Designing an antibody against a carbon storage regulator

The target is the carbon storage regulator from Alphaproteobacteria: MALILGVKIGDVVDVAERWVAVLSIDTRESATLIGSGGQKITVSSDQMTQVAPDVWIGLGPDAATSRLRLVFDAPRHIPITRRHD

The starting antibody Fv, with each chain numbered sequentially, is: VH: EVQLLESGGGVVQPGGSLRLSCAASGFTFSSHEMNWVRQAPGRGLEWVSAISDDGDYTYYADSVKGRFTISRDNSKNTLYLQMNSLRAEDTAVYYCAKERSLYPGSDPDDLRDYWGQGTLVTVSS VL: DIVMTQSPLSLPVTPGEPASISCRSSQSSDDPDDDLSPDWYLQKPGQSPQLLIYLVSYRESGVPDRFSGSGSGTDFTLKISRVEAEDVGVYYCMQMSYDGTTFGQGTRLEIK

Predicted complex (target, then binder):
Amino acid sequence: MALILGVKIGDVVDVAERWVAVLSIDTRESATLIGSGGQKITVSSDQMTQVAPDVWIGLGPDAATSRLRLVFDAPRHIPITRRHD
Amino acid sequence: EVQLLESGGGVVQPGGSLRLSCAASGFTFSSHEMNWVRQAPGRGLEWVSAISDDGDYTYYADSVKGRFTISRDNSKNTLYLQMNSLRAEDTAVYYCAKERSLYPGSDPDDLRDYWGQGTLVTVSS
Amino acid sequence: DIVMTQSPLSLPVTPGEPASISCRSSQSSDDPDDDLSPDWYLQKPGQSPQLLIYLVSYRESGVPDRFSGSGSGTDFTLKISRVEAEDVGVYYCMQMSYDGTTFGQGTRLEIK
């Protein structure tokens, strides 16, 4: 299942019992996240990055300087949600 | 060359049962979610059911929940749909479909969407 | 359930002219930044459906660049810059979410 979430710097996305947070928007085609394990994760528009078993993340279309879209490819049973706090 | 071949369709009376099969080849069947989608004659597409790659998770449209059971046998590369308590509104061509993956694949065909040719189920008295 | 509503349901087009098909969802998530990411399918006469556009705007392999997808929130569009005879068929938008998978009603594109 593929999912797109709109995010900005400081937003947190829960991926089942893990999470990723938006650290910076580096270019229109690249952003840096930080994972719940403290690792930096580079996401890009031209490739997907694995962040958990069966969970892949990339950069979606129409990225802007203050806002970007994250594309997730994951099984339907893995909840992926943007935090609202 | 990916192939998805549905079988088991036919004519059945209301309240009856049928089991559909979908034989898969040309891709790594055990690595993909599979779907059933139906199309009533002259009508649009309706998603019916999905099953995870390992078979541990199943999903159903409200219209079929409790009557239909999706399953798979990864050792036989086969997807199934057990249809019970059939109704006239279940009359349709039933398609087996493979979702594409978005991540860098082992096989280019794993990244592509494929549908079978369909099998006709007719529920009539 | 998320309902996907297509407009128009019937679309006669002269060859070489543009076409535009709208797909609107009954709801987004409770956050406007959590957009749906619908796919677009074409079912040519007598054939199974085939994927044209996935995740709003990405073209499937082998799909001509006269097809484009766009949209956000609850409002999504498929455009054909110049319709050809081979484009005849029924176009469906489809969304996939944790609530399940739903198709639009279909838009029948015909040559006039």
């Amino acid at each position: 299942m593929a999912l797109i979430l709109g995010v900005k710097i400081g937003d947190v996305v829960d991926v089942a019992e893990r999470w990723v947070a938006v650290l910076s928007i580096d270019t229109r085609e690249s952003a840096t996240l930080i994972g719940s394990g403290g690792q930096k994760i580079t996401v890009s528009s031209d490739q997907m990055t694995q962040v958990a078993p069966d969970v892949w993340i990339g950069l979606g279309p129409d990225a802007a300087t203050s806002r970007l879209r994250l594309v997730f490819d994951a099984p339907r049973h893995i909840p992926i949600t943007r935090r609202h706090d | 060359e990916v192939q998805l071949l549905e079988s088991g369709g036919g004519v059945v009376q209301p309240g009856g049962s049928l089991r559909l099969s979908c034989a898969a080849s040309g891709f790594t069947f055990s690595s993909h979610e599979m779907n059933w989608v139906r199309q009533a004659p002259g009508r649009g597409l309706e998603w019916v059911s999905a099953i995870s790659d390992d078979g541990d998770y199943t999903y159903y449209a409200d219209s079929v929940k409790g009557r239909f059971t999706i399953s798979r046998d990864n050792s036989k590369n086969t997807l199934y749909l057990q249809m019970n308590s059939l109704r006239a509104e279940d009359t349709a061509v039933y398609y087996c479909a493979k979702e594409r993956s978005l991540y860098p694949g082992s096989d280019p065909d794993d990244l592509r969407d494929y549908w079978g040719q369909g099998t006709l189920v007719t529920v009539s008295s | 359930d998320i309902v996907m509503t297509q407009s128009p349901l019937s679309l006669p087009v002269t060859p070489g002219e543009p076409a535009s098909i709208s797909c609107r969802s009954s709801q987004s998530s409770d956050d406007p930044d959590d957009d749906l990411s619908p796919d677009w399918y074409l079912q040519k006469p007598g054939q199974s459906p085939q994927l044209l556009i996935y995740l709003v705007s990405y073209r499937e392999s082998g799909v001509p660049d006269r097809f484009s997808g766009s949209g956000s929130g609850t409002d999504f569009t498929l455009k054909i810059s110049r319709v050809e005879a081979e484009d005849v068929g029924v176009y469906y938008c489809m969304q996939m979410s944790y609530d399940g998978t739903t198709f639009g009603q279909g838009t029948r594109l015909e040559i006039k």

Every structure and outcome here is inferred from computer predictions, and none has been measured.

Problem: The first variant makes three light-chain replacements: tyrosine 58 to glutamate, methionine 96 to glutamate and threonine 101 to asparagine. Tyr58 grazes target Leu59, Gly60 and Pro61, while in CDR-L3, Met96 rests against target Met1 and Arg76, and Thr101 hydrogen-bonds to that arginine. How does a more polar set fare?

Solution: It outperforms the starting design in silico, and all three replacements carry forward. Glu58 makes no lasting contact, Glu96 stays against Met1, and Asn101 keeps the hydrogen bond. Target Arg76 loses its bond to heavy-chain Asn35 but gains bonds to the backbones of light-chain Ser97 and Gly100. A better-seated arginine may explain the gain, though no single replacement can be credited.

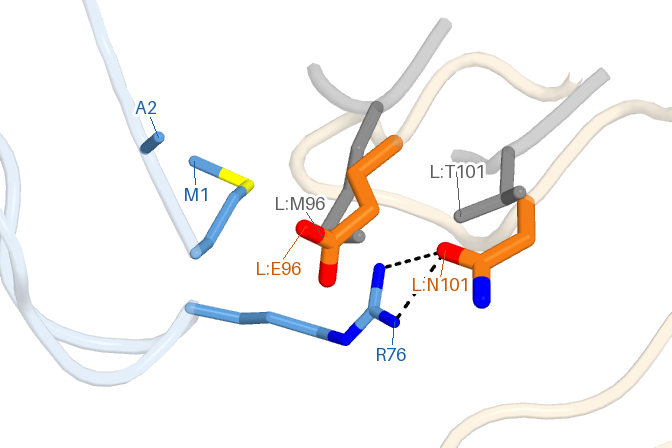
Light-chain methionine 96 to glutamate and threonine 101 to asparagine, with old side chains gray, new ones orange, and target Met1, Ala2 and Arg76 blue. In every panel, a dashed line is a polar contact in that particular model; some don't hold up in repeat predictions, and the text doesn't count them.

Problem: Heavy-chain Tyr59 lies against target Arg76, and heavy-chain Leu102, in CDR-H3, touches target Ala2, Met48 and Asp73. What comes of changing tyrosine 59 to lysine and leucine 102 to phenylalanine?

Solution: The variant greatly underperforms the best design so far in silico. The prediction finds no reliable docking arrangement, so there are no new contacts to interpret. Repulsion between lysine and Arg76 is one possible cause.

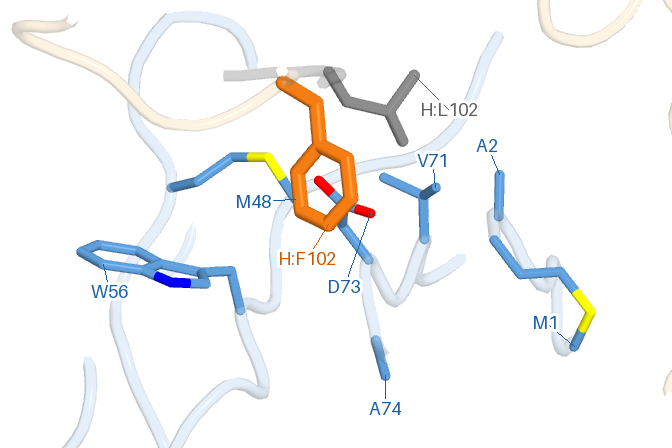
Heavy-chain leucine 102 to phenylalanine, overlaid on the earlier pose near target Ala2, Met48 and Asp73.

Problem: In the light chain, Leu55 contacts target Ile4 and Val71, and Glu96 contacts target Met1. What follows from changing leucine 55 to glycine and glutamate 96 to isoleucine?

Solution: In silico, this pair underperforms by a wide margin and yields no trustworthy pose. Glycine removes a hydrophobic side chain, and isoleucine removes a negative charge near target Arg76. Either loss could be responsible.

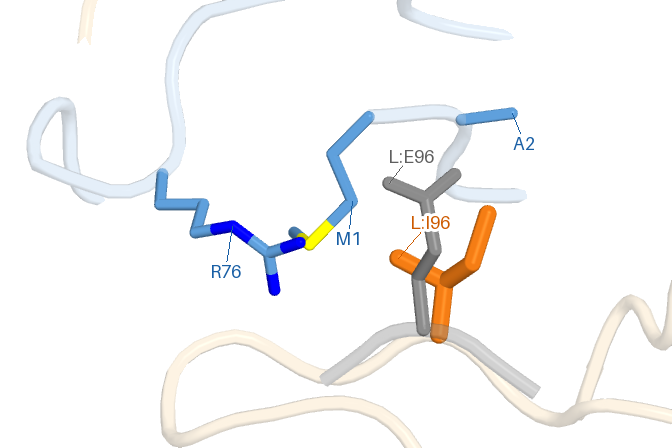
Light-chain glutamate 96 to isoleucine, overlaid on the earlier pose near target Met1, Ala2 and Arg76.

Problem: Heavy-chain Leu102 meets target Ala2, Met48 and Asp73, while light-chain Leu55 meets target Ile4 and Val71. What if both turn aromatic, leucine 102 to phenylalanine and leucine 55 to tyrosine?

Solution: The variant roughly matches the best design so far in silico and is not kept. Phe102 reaches target Trp56, and Tyr55 hydrogen-bonds to Asp73, but heavy-chain Glu33 and Tyr103 lose packing contacts. Gains and losses may cancel. That Phe102 can be accommodated here casts more suspicion on the earlier Lys59.

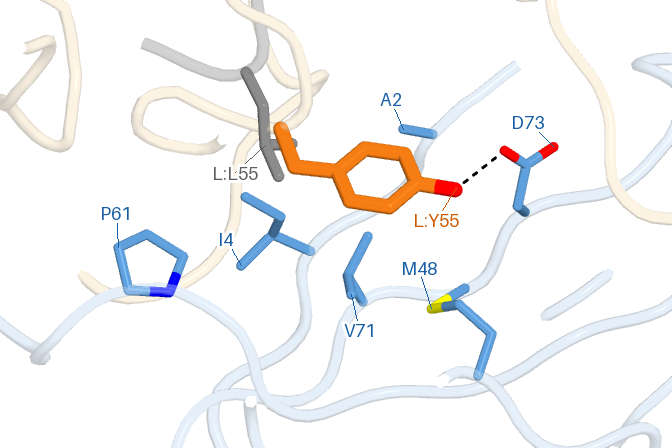
Light-chain leucine 55 to tyrosine, with target Ala2, Met48, Val71 and Asp73.

Problem: Heavy-chain Tyr57 sits against target His77, and heavy-chain Tyr103 against target Met48. What is the effect of tyrosine 57 to histidine with tyrosine 103 to arginine?

Solution: This variant outperforms in silico and becomes the best design so far. His57 keeps the His77 contact. Arg103 forms salt bridges with target Asp54 and Asp73 and lies against target Trp56. Elsewhere in the heavy chain, Pro104 settles onto Met48 and Trp56, and Glu99 pairs with target Arg76. A positive charge plausibly suits this acidic patch, although the two replacements are tested together.

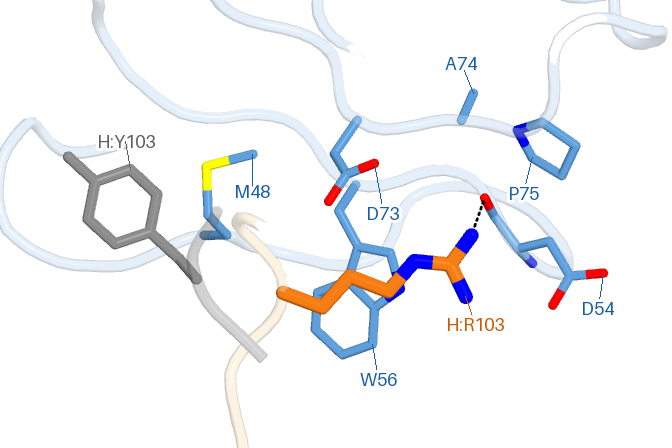
Heavy-chain tyrosine 103 to arginine, with target Asp54, Trp56 and Asp73.

Problem: Heavy-chain Leu102 now touches target Met48 and Asp73, and the backbone of light-chain Ser97 bonds to target Arg76. How do leucine 102 to tyrosine and serine 97 to threonine compare?

Solution: Together they underperform in silico. Both positions keep their contacts, and Tyr102 adds target Ala2, but heavy-chain Arg103 loses its salt bridge to target Asp54. The larger ring may disturb its neighbor, though these small contact changes are not a firm explanation.

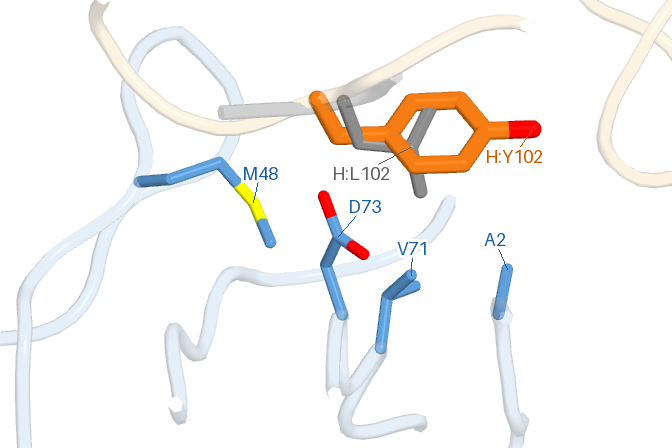
Heavy-chain leucine 102 to tyrosine, with target Ala2, Met48 and Asp73.

Problem: Heavy-chain Arg103 pairs with target Asp54 and Asp73, and the adjacent Pro104 covers target Met48 and Trp56. What happens with arginine 103 to methionine and proline 104 to isoleucine?

Solution: The result underperforms the best design so far in silico. Met103 retains the Trp56 contact and a backbone bond to Asp73 but cannot form salt bridges, while Ile104 shifts to target Gln47. Lost charge and altered loop shape may both contribute.

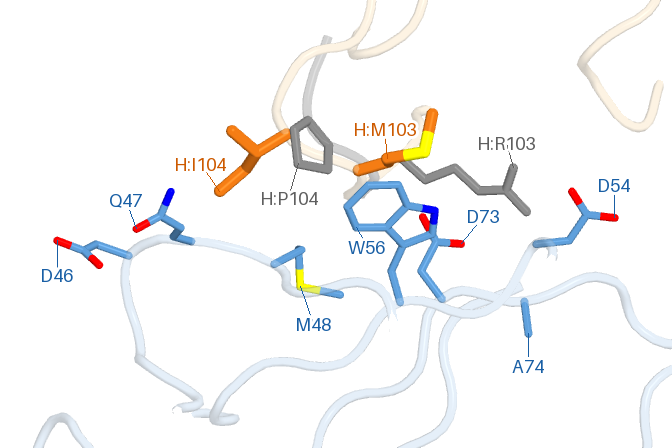
Heavy-chain arginine 103 to methionine and proline 104 to isoleucine, with target Gln47, Met48, Trp56 and Asp73.

Problem: Light-chain Ser37 touches target Ile4, and the backbone of light-chain Gly100 bonds to target Arg76. What do serine 37 to asparagine and glycine 100 to alanine do?

Solution: Performance in silico is about level, and neither is adopted. Asn37 adds a hydrogen bond to the backbone of target Ala2, and Ala100 keeps its bond. Heavy-chain Glu99 loses its salt bridge to Arg76, which may help offset the gain.

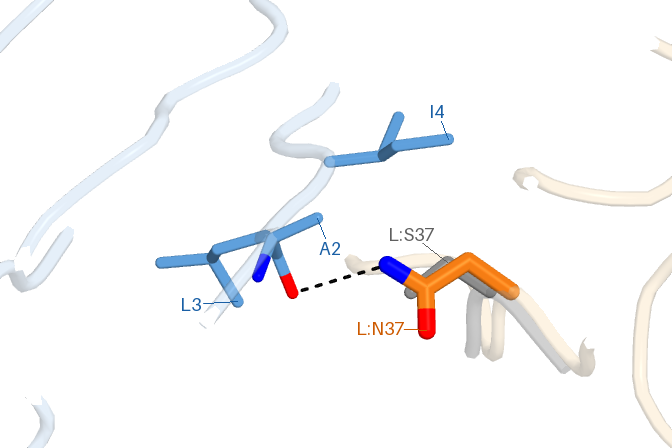
Light-chain serine 37 to asparagine, with target Ala2, Leu3 and Ile4.

Problem: This variant changes heavy-chain tyrosine 59 to glycine, heavy-chain serine 101 to threonine and light-chain aspartate 31 to serine. Tyr59 contacts target Arg76 and the His77 backbone, Ser101 brushes target Asp73, and Asp31 pairs with target Arg82. What is the net effect?

Solution: The trio underperforms in silico. Thr101 gains a hydrogen bond to Asp73, but Gly59 loses touch with the target and Ser31 hardly reaches Arg82. Light-chain Asp35 switches from target Arg69 to Arg82. One new hydrogen bond probably cannot make up for a missing ring and charge.

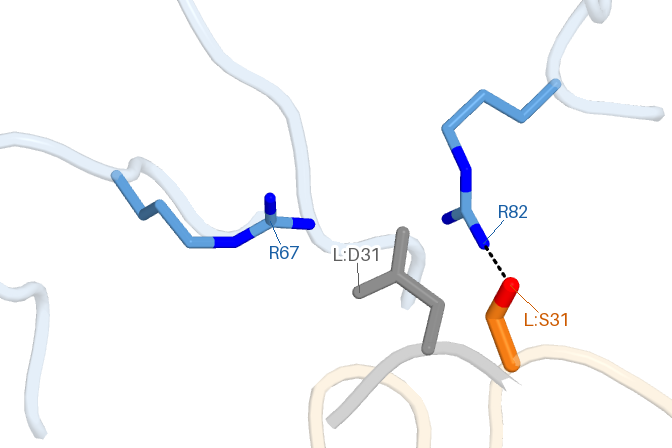
Light-chain aspartate 31 to serine, with target Arg67 and Arg82.

Problem: Heavy-chain Glu33 and light-chain Asp33 form salt bridges with target Arg76 and Arg67, respectively, and heavy-chain Pro104 rests on target Met48 and Trp56. What about glutamate 33 to glutamine, aspartate 33 to tyrosine and proline 104 to tyrosine?

Solution: In silico, the variant underperforms severely. Gln33 still hydrogen-bonds to Arg76, but Tyr33 only skims target Ile4 and Leu5, and Tyr104 lies on target Asp46, Gln47 and Met48. Removing acidic partners from two target arginines is a likely part of the cost.

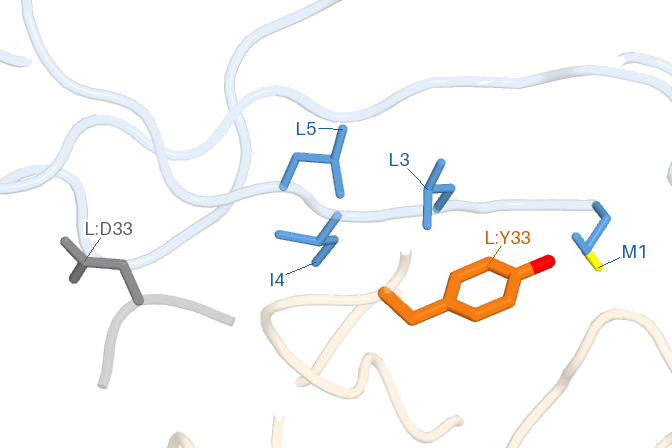
Light-chain aspartate 33 to tyrosine near target Ile4 and Leu5, with the old binder overlaid on the new pose.

Problem: Heavy-chain His57 touches target His77, and heavy-chain Arg103 engages target Asp54, Trp56 and Asp73. How does the design respond to histidine 57 to tyrosine and arginine 103 to lysine?

Solution: It holds about even in silico, so His57 and Arg103 stay. Tyr57 contacts His77, and Lys103 lies against Trp56 and Asp73 without a salt bridge. Since the earlier gain survives with Tyr57 restored, positive charge at 103 is its likelier source, even without close ion pairing.

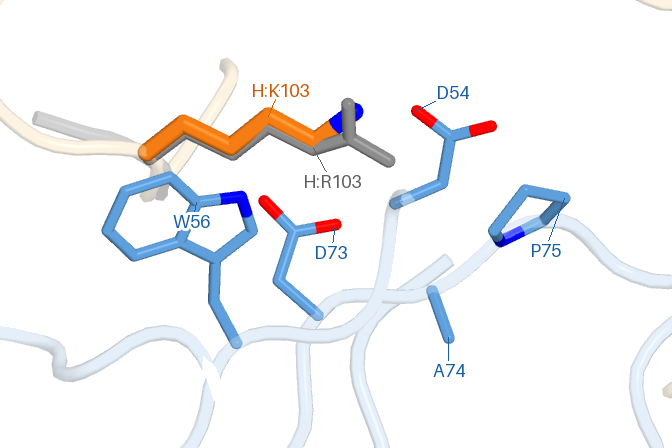
Heavy-chain arginine 103 to lysine, with target Asp54, Trp56 and Asp73.

Problem: Light-chain Ser37 meets target Ile4, while light-chain Tyr98 lies against target Met1 and Arg76 and bonds to the Ile80 backbone. What results from serine 37 to threonine and tyrosine 98 to histidine?

Solution: The variant is on a par with the best design so far in silico and is set aside. Thr37 spreads across target Ala2, Leu3 and Ile4. His98 keeps Met1 and bonds to the Arg76 backbone instead, suggesting that either polar ring can serve.

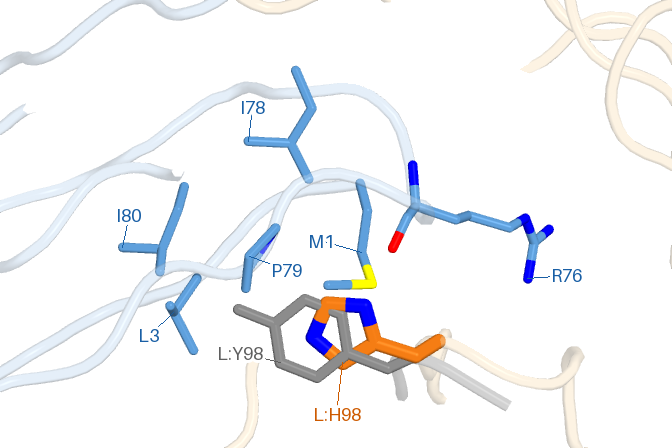
Light-chain tyrosine 98 to histidine, with target Met1, Arg76 and Ile80.

Problem: Light-chain Gly100 and Asn101 both hydrogen-bond to target Arg76. Where do glycine 100 to alanine and asparagine 101 to arginine lead?

Solution: They give a variant that underperforms in silico. Both bonds disappear, and Arg101 puts a positive charge beside Arg76. Light-chain Asp33 also lets go of target Arg67. Because Ala100 is tolerated in an earlier variant, repulsion between the arginines is the more likely cause.

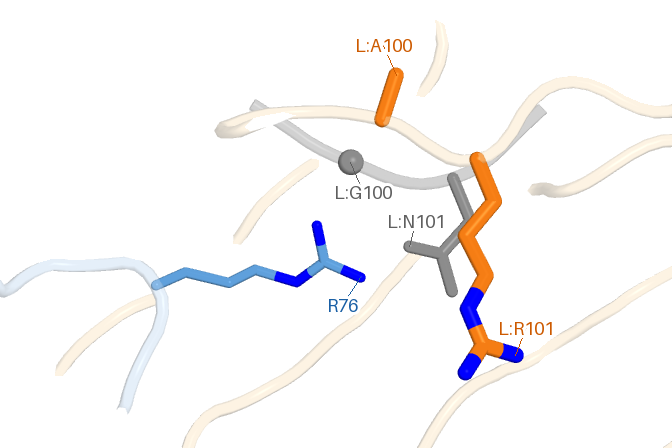
Light-chain asparagine 101 to arginine and glycine 100 to alanine, with target Arg76.

Problem: Heavy-chain Tyr59 flanks target Arg76 and bonds to the His77 backbone, and heavy-chain Leu102 contacts target Met48 and Asp73. How do tyrosine 59 to leucine and leucine 102 to phenylalanine fare?

Solution: This combination underperforms in silico. Leu59 still touches Arg76 but has no hydroxyl for the hydrogen bond. Phe102 trades Met48 for target Ala2, and heavy-chain Pro104 also leaves Met48. The pattern suggests that Tyr59 matters, though it has not been replaced on its own.

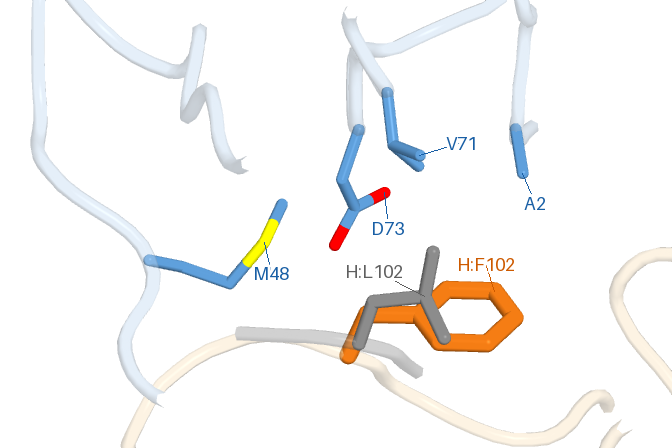
Heavy-chain leucine 102 to phenylalanine, with target Ala2, Met48 and Asp73.

Problem: Light-chain Asp34 pairs with target Arg82, and light-chain Ser97 bonds through its backbone to target Arg76. What do aspartate 34 to glutamate and serine 97 to tryptophan bring?

Solution: Little changes in silico, and the variant is not retained. Glu34 gives up the salt bridge to lie along target Leu3 and Leu5. Trp97 preserves the Arg76 bond, probably because that bond does not use the side chain.

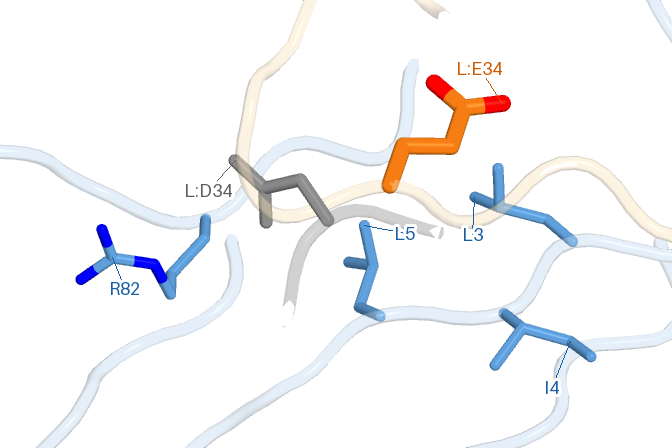
Light-chain aspartate 34 to glutamate, with target Leu3, Leu5 and Arg82.

Problem: Heavy-chain Leu102 and Arg103 cover target Met48, Asp54, Trp56 and Asp73, while light-chain Asp33 holds target Gly6 and Arg67. What is the outcome of leucine 102 to tryptophan, arginine 103 to isoleucine and aspartate 33 to tryptophan?

Solution: The variant underperforms heavily in silico. Both tryptophans contact the target, but Trp102 loses the backbone bond to Asp73, and Ile103 scarcely reaches Trp56. The salt bridges from positions 103 and 33 vanish. Hydrophobic bulk seems a poor substitute for complementary charge here.

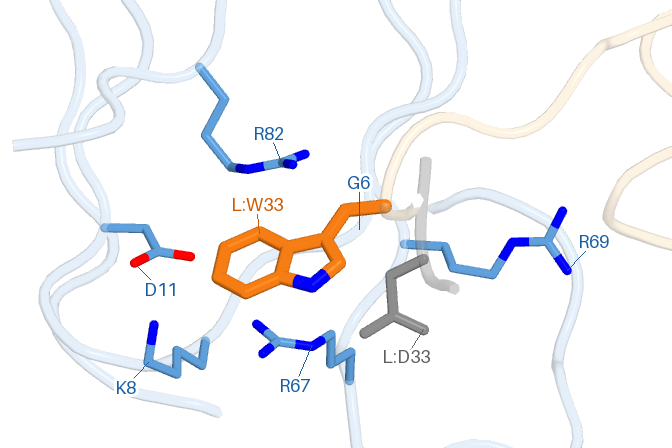
Light-chain aspartate 33 to tryptophan, with target Gly6, Arg67 and Arg82.

Problem: Heavy-chain Ser101 only grazes target Asp73, and light-chain Val56, in CDR-L2, has no consistent target contact. What happens with serine 101 to valine and valine 56 to isoleucine?

Solution: The pair outperforms the best design so far in silico, and both replacements are kept. Val101 remains at the fringe, while Ile56 reaches target Ile4, as does light-chain Asp35. Heavy-chain Arg103 packs against Asp73 but releases target Asp54, and heavy-chain Glu99 releases target Arg76, so those two lost salt bridges appear dispensable. Fuller coverage of Ile4 is a plausible reason for the gain, though Val101 may contribute.

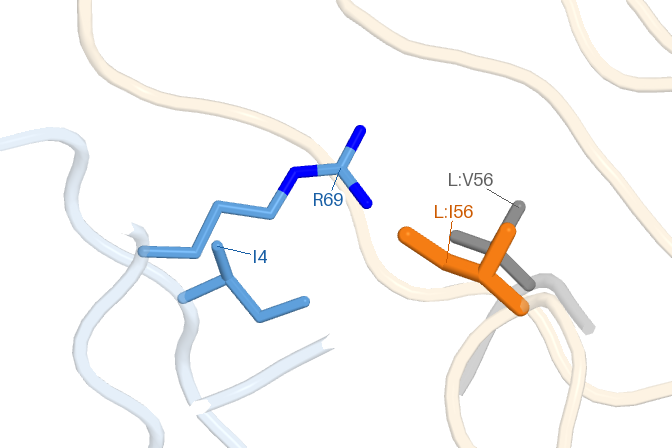
Light-chain valine 56 to isoleucine, with target Ile4 and Arg69.

Problem: In the light chain, Ser37 touches target Ile4, Glu96 now contacts target Met1 and Ala2 and pairs with Arg76, and Tyr98 meets target Met1, Arg76 and Ile80. What about serine 37 to asparagine, glutamate 96 to glutamine and tyrosine 98 to histidine?

Solution: It is roughly a tie in silico, so the design stays as it is. Asn37 and Gln96 bond to the Ala2 backbone, and His98 to the Arg76 backbone. The salt bridge from position 96 is lost, suggesting that it is either optional or compensated by the new bonds.

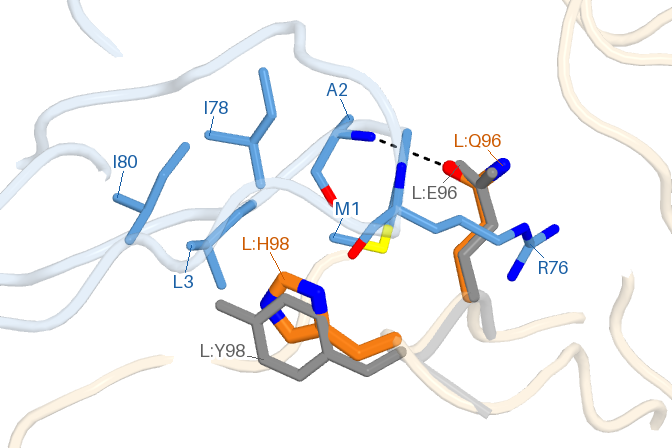
Light-chain tyrosine 98 to histidine and glutamate 96 to glutamine, with target Met1, Ala2 and Arg76.

The best design overall carries heavy-chain His57, Val101 and Arg103 with light-chain Ile56, Glu58, Glu96 and Asn101. It far outperforms the start in silico, and its interface is predicted with confidence.

Its sequence is: VH: EVQLLESGGGVVQPGGSLRLSCAASGFTFSSHEMNWVRQAPGRGLEWVSAISDDGDHTYYADSVKGRFTISRDNSKNTLYLQMNSLRAEDTAVYYCAKERVLRPGSDPDDLRDYWGQGTLVTVSS VL: DIVMTQSPLSLPVTPGEPASISCRSSQSSDDPDDDLSPDWYLQKPGQSPQLLIYLISERESGVPDRFSGSGSGTDFTLKISRVEAEDVGVYYCMQESYDGNTFGQGTRLEIK

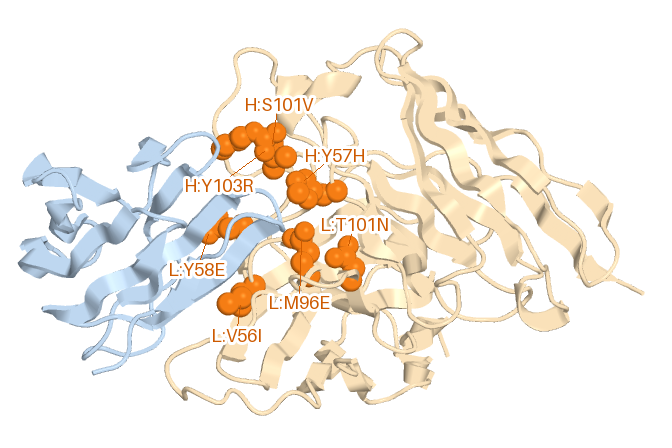
The final complex, with the target pale blue, the binder pale orange and side chains that differ from the start shown as orange spheres.

Against this target, the predictions favor matching charge patch by patch. Target Arg76 is best surrounded by acidic or neutral polar groups: heavy-chain Glu33, light-chain Asn101, glutamate or glutamine at light-chain 96, and the CDR-L3 backbone. Heavy-chain Tyr59 and a polar ring at light-chain 98 complete that site. Light-chain aspartates 31, 33, 34 and 35 face target Arg67, Arg69 and Arg82, while heavy-chain 103 is best filled by arginine or lysine beside target Asp73 and Trp56.

The predictions also favor moderately sized hydrophobic side chains, with light-chain Leu55 and Ile56 over target Ile4, heavy-chain Leu102 against target Ala2, and heavy-chain Pro104 on Trp56. Variants with larger rings at heavy-chain 102 bring no gain. With the caution that every replacement is tested in company, the changes to avoid are placing positive charge beside Arg76, removing heavy-chain Tyr59, cutting contact residues down to glycine, and trading charged interface residues for hydrophobic bulk.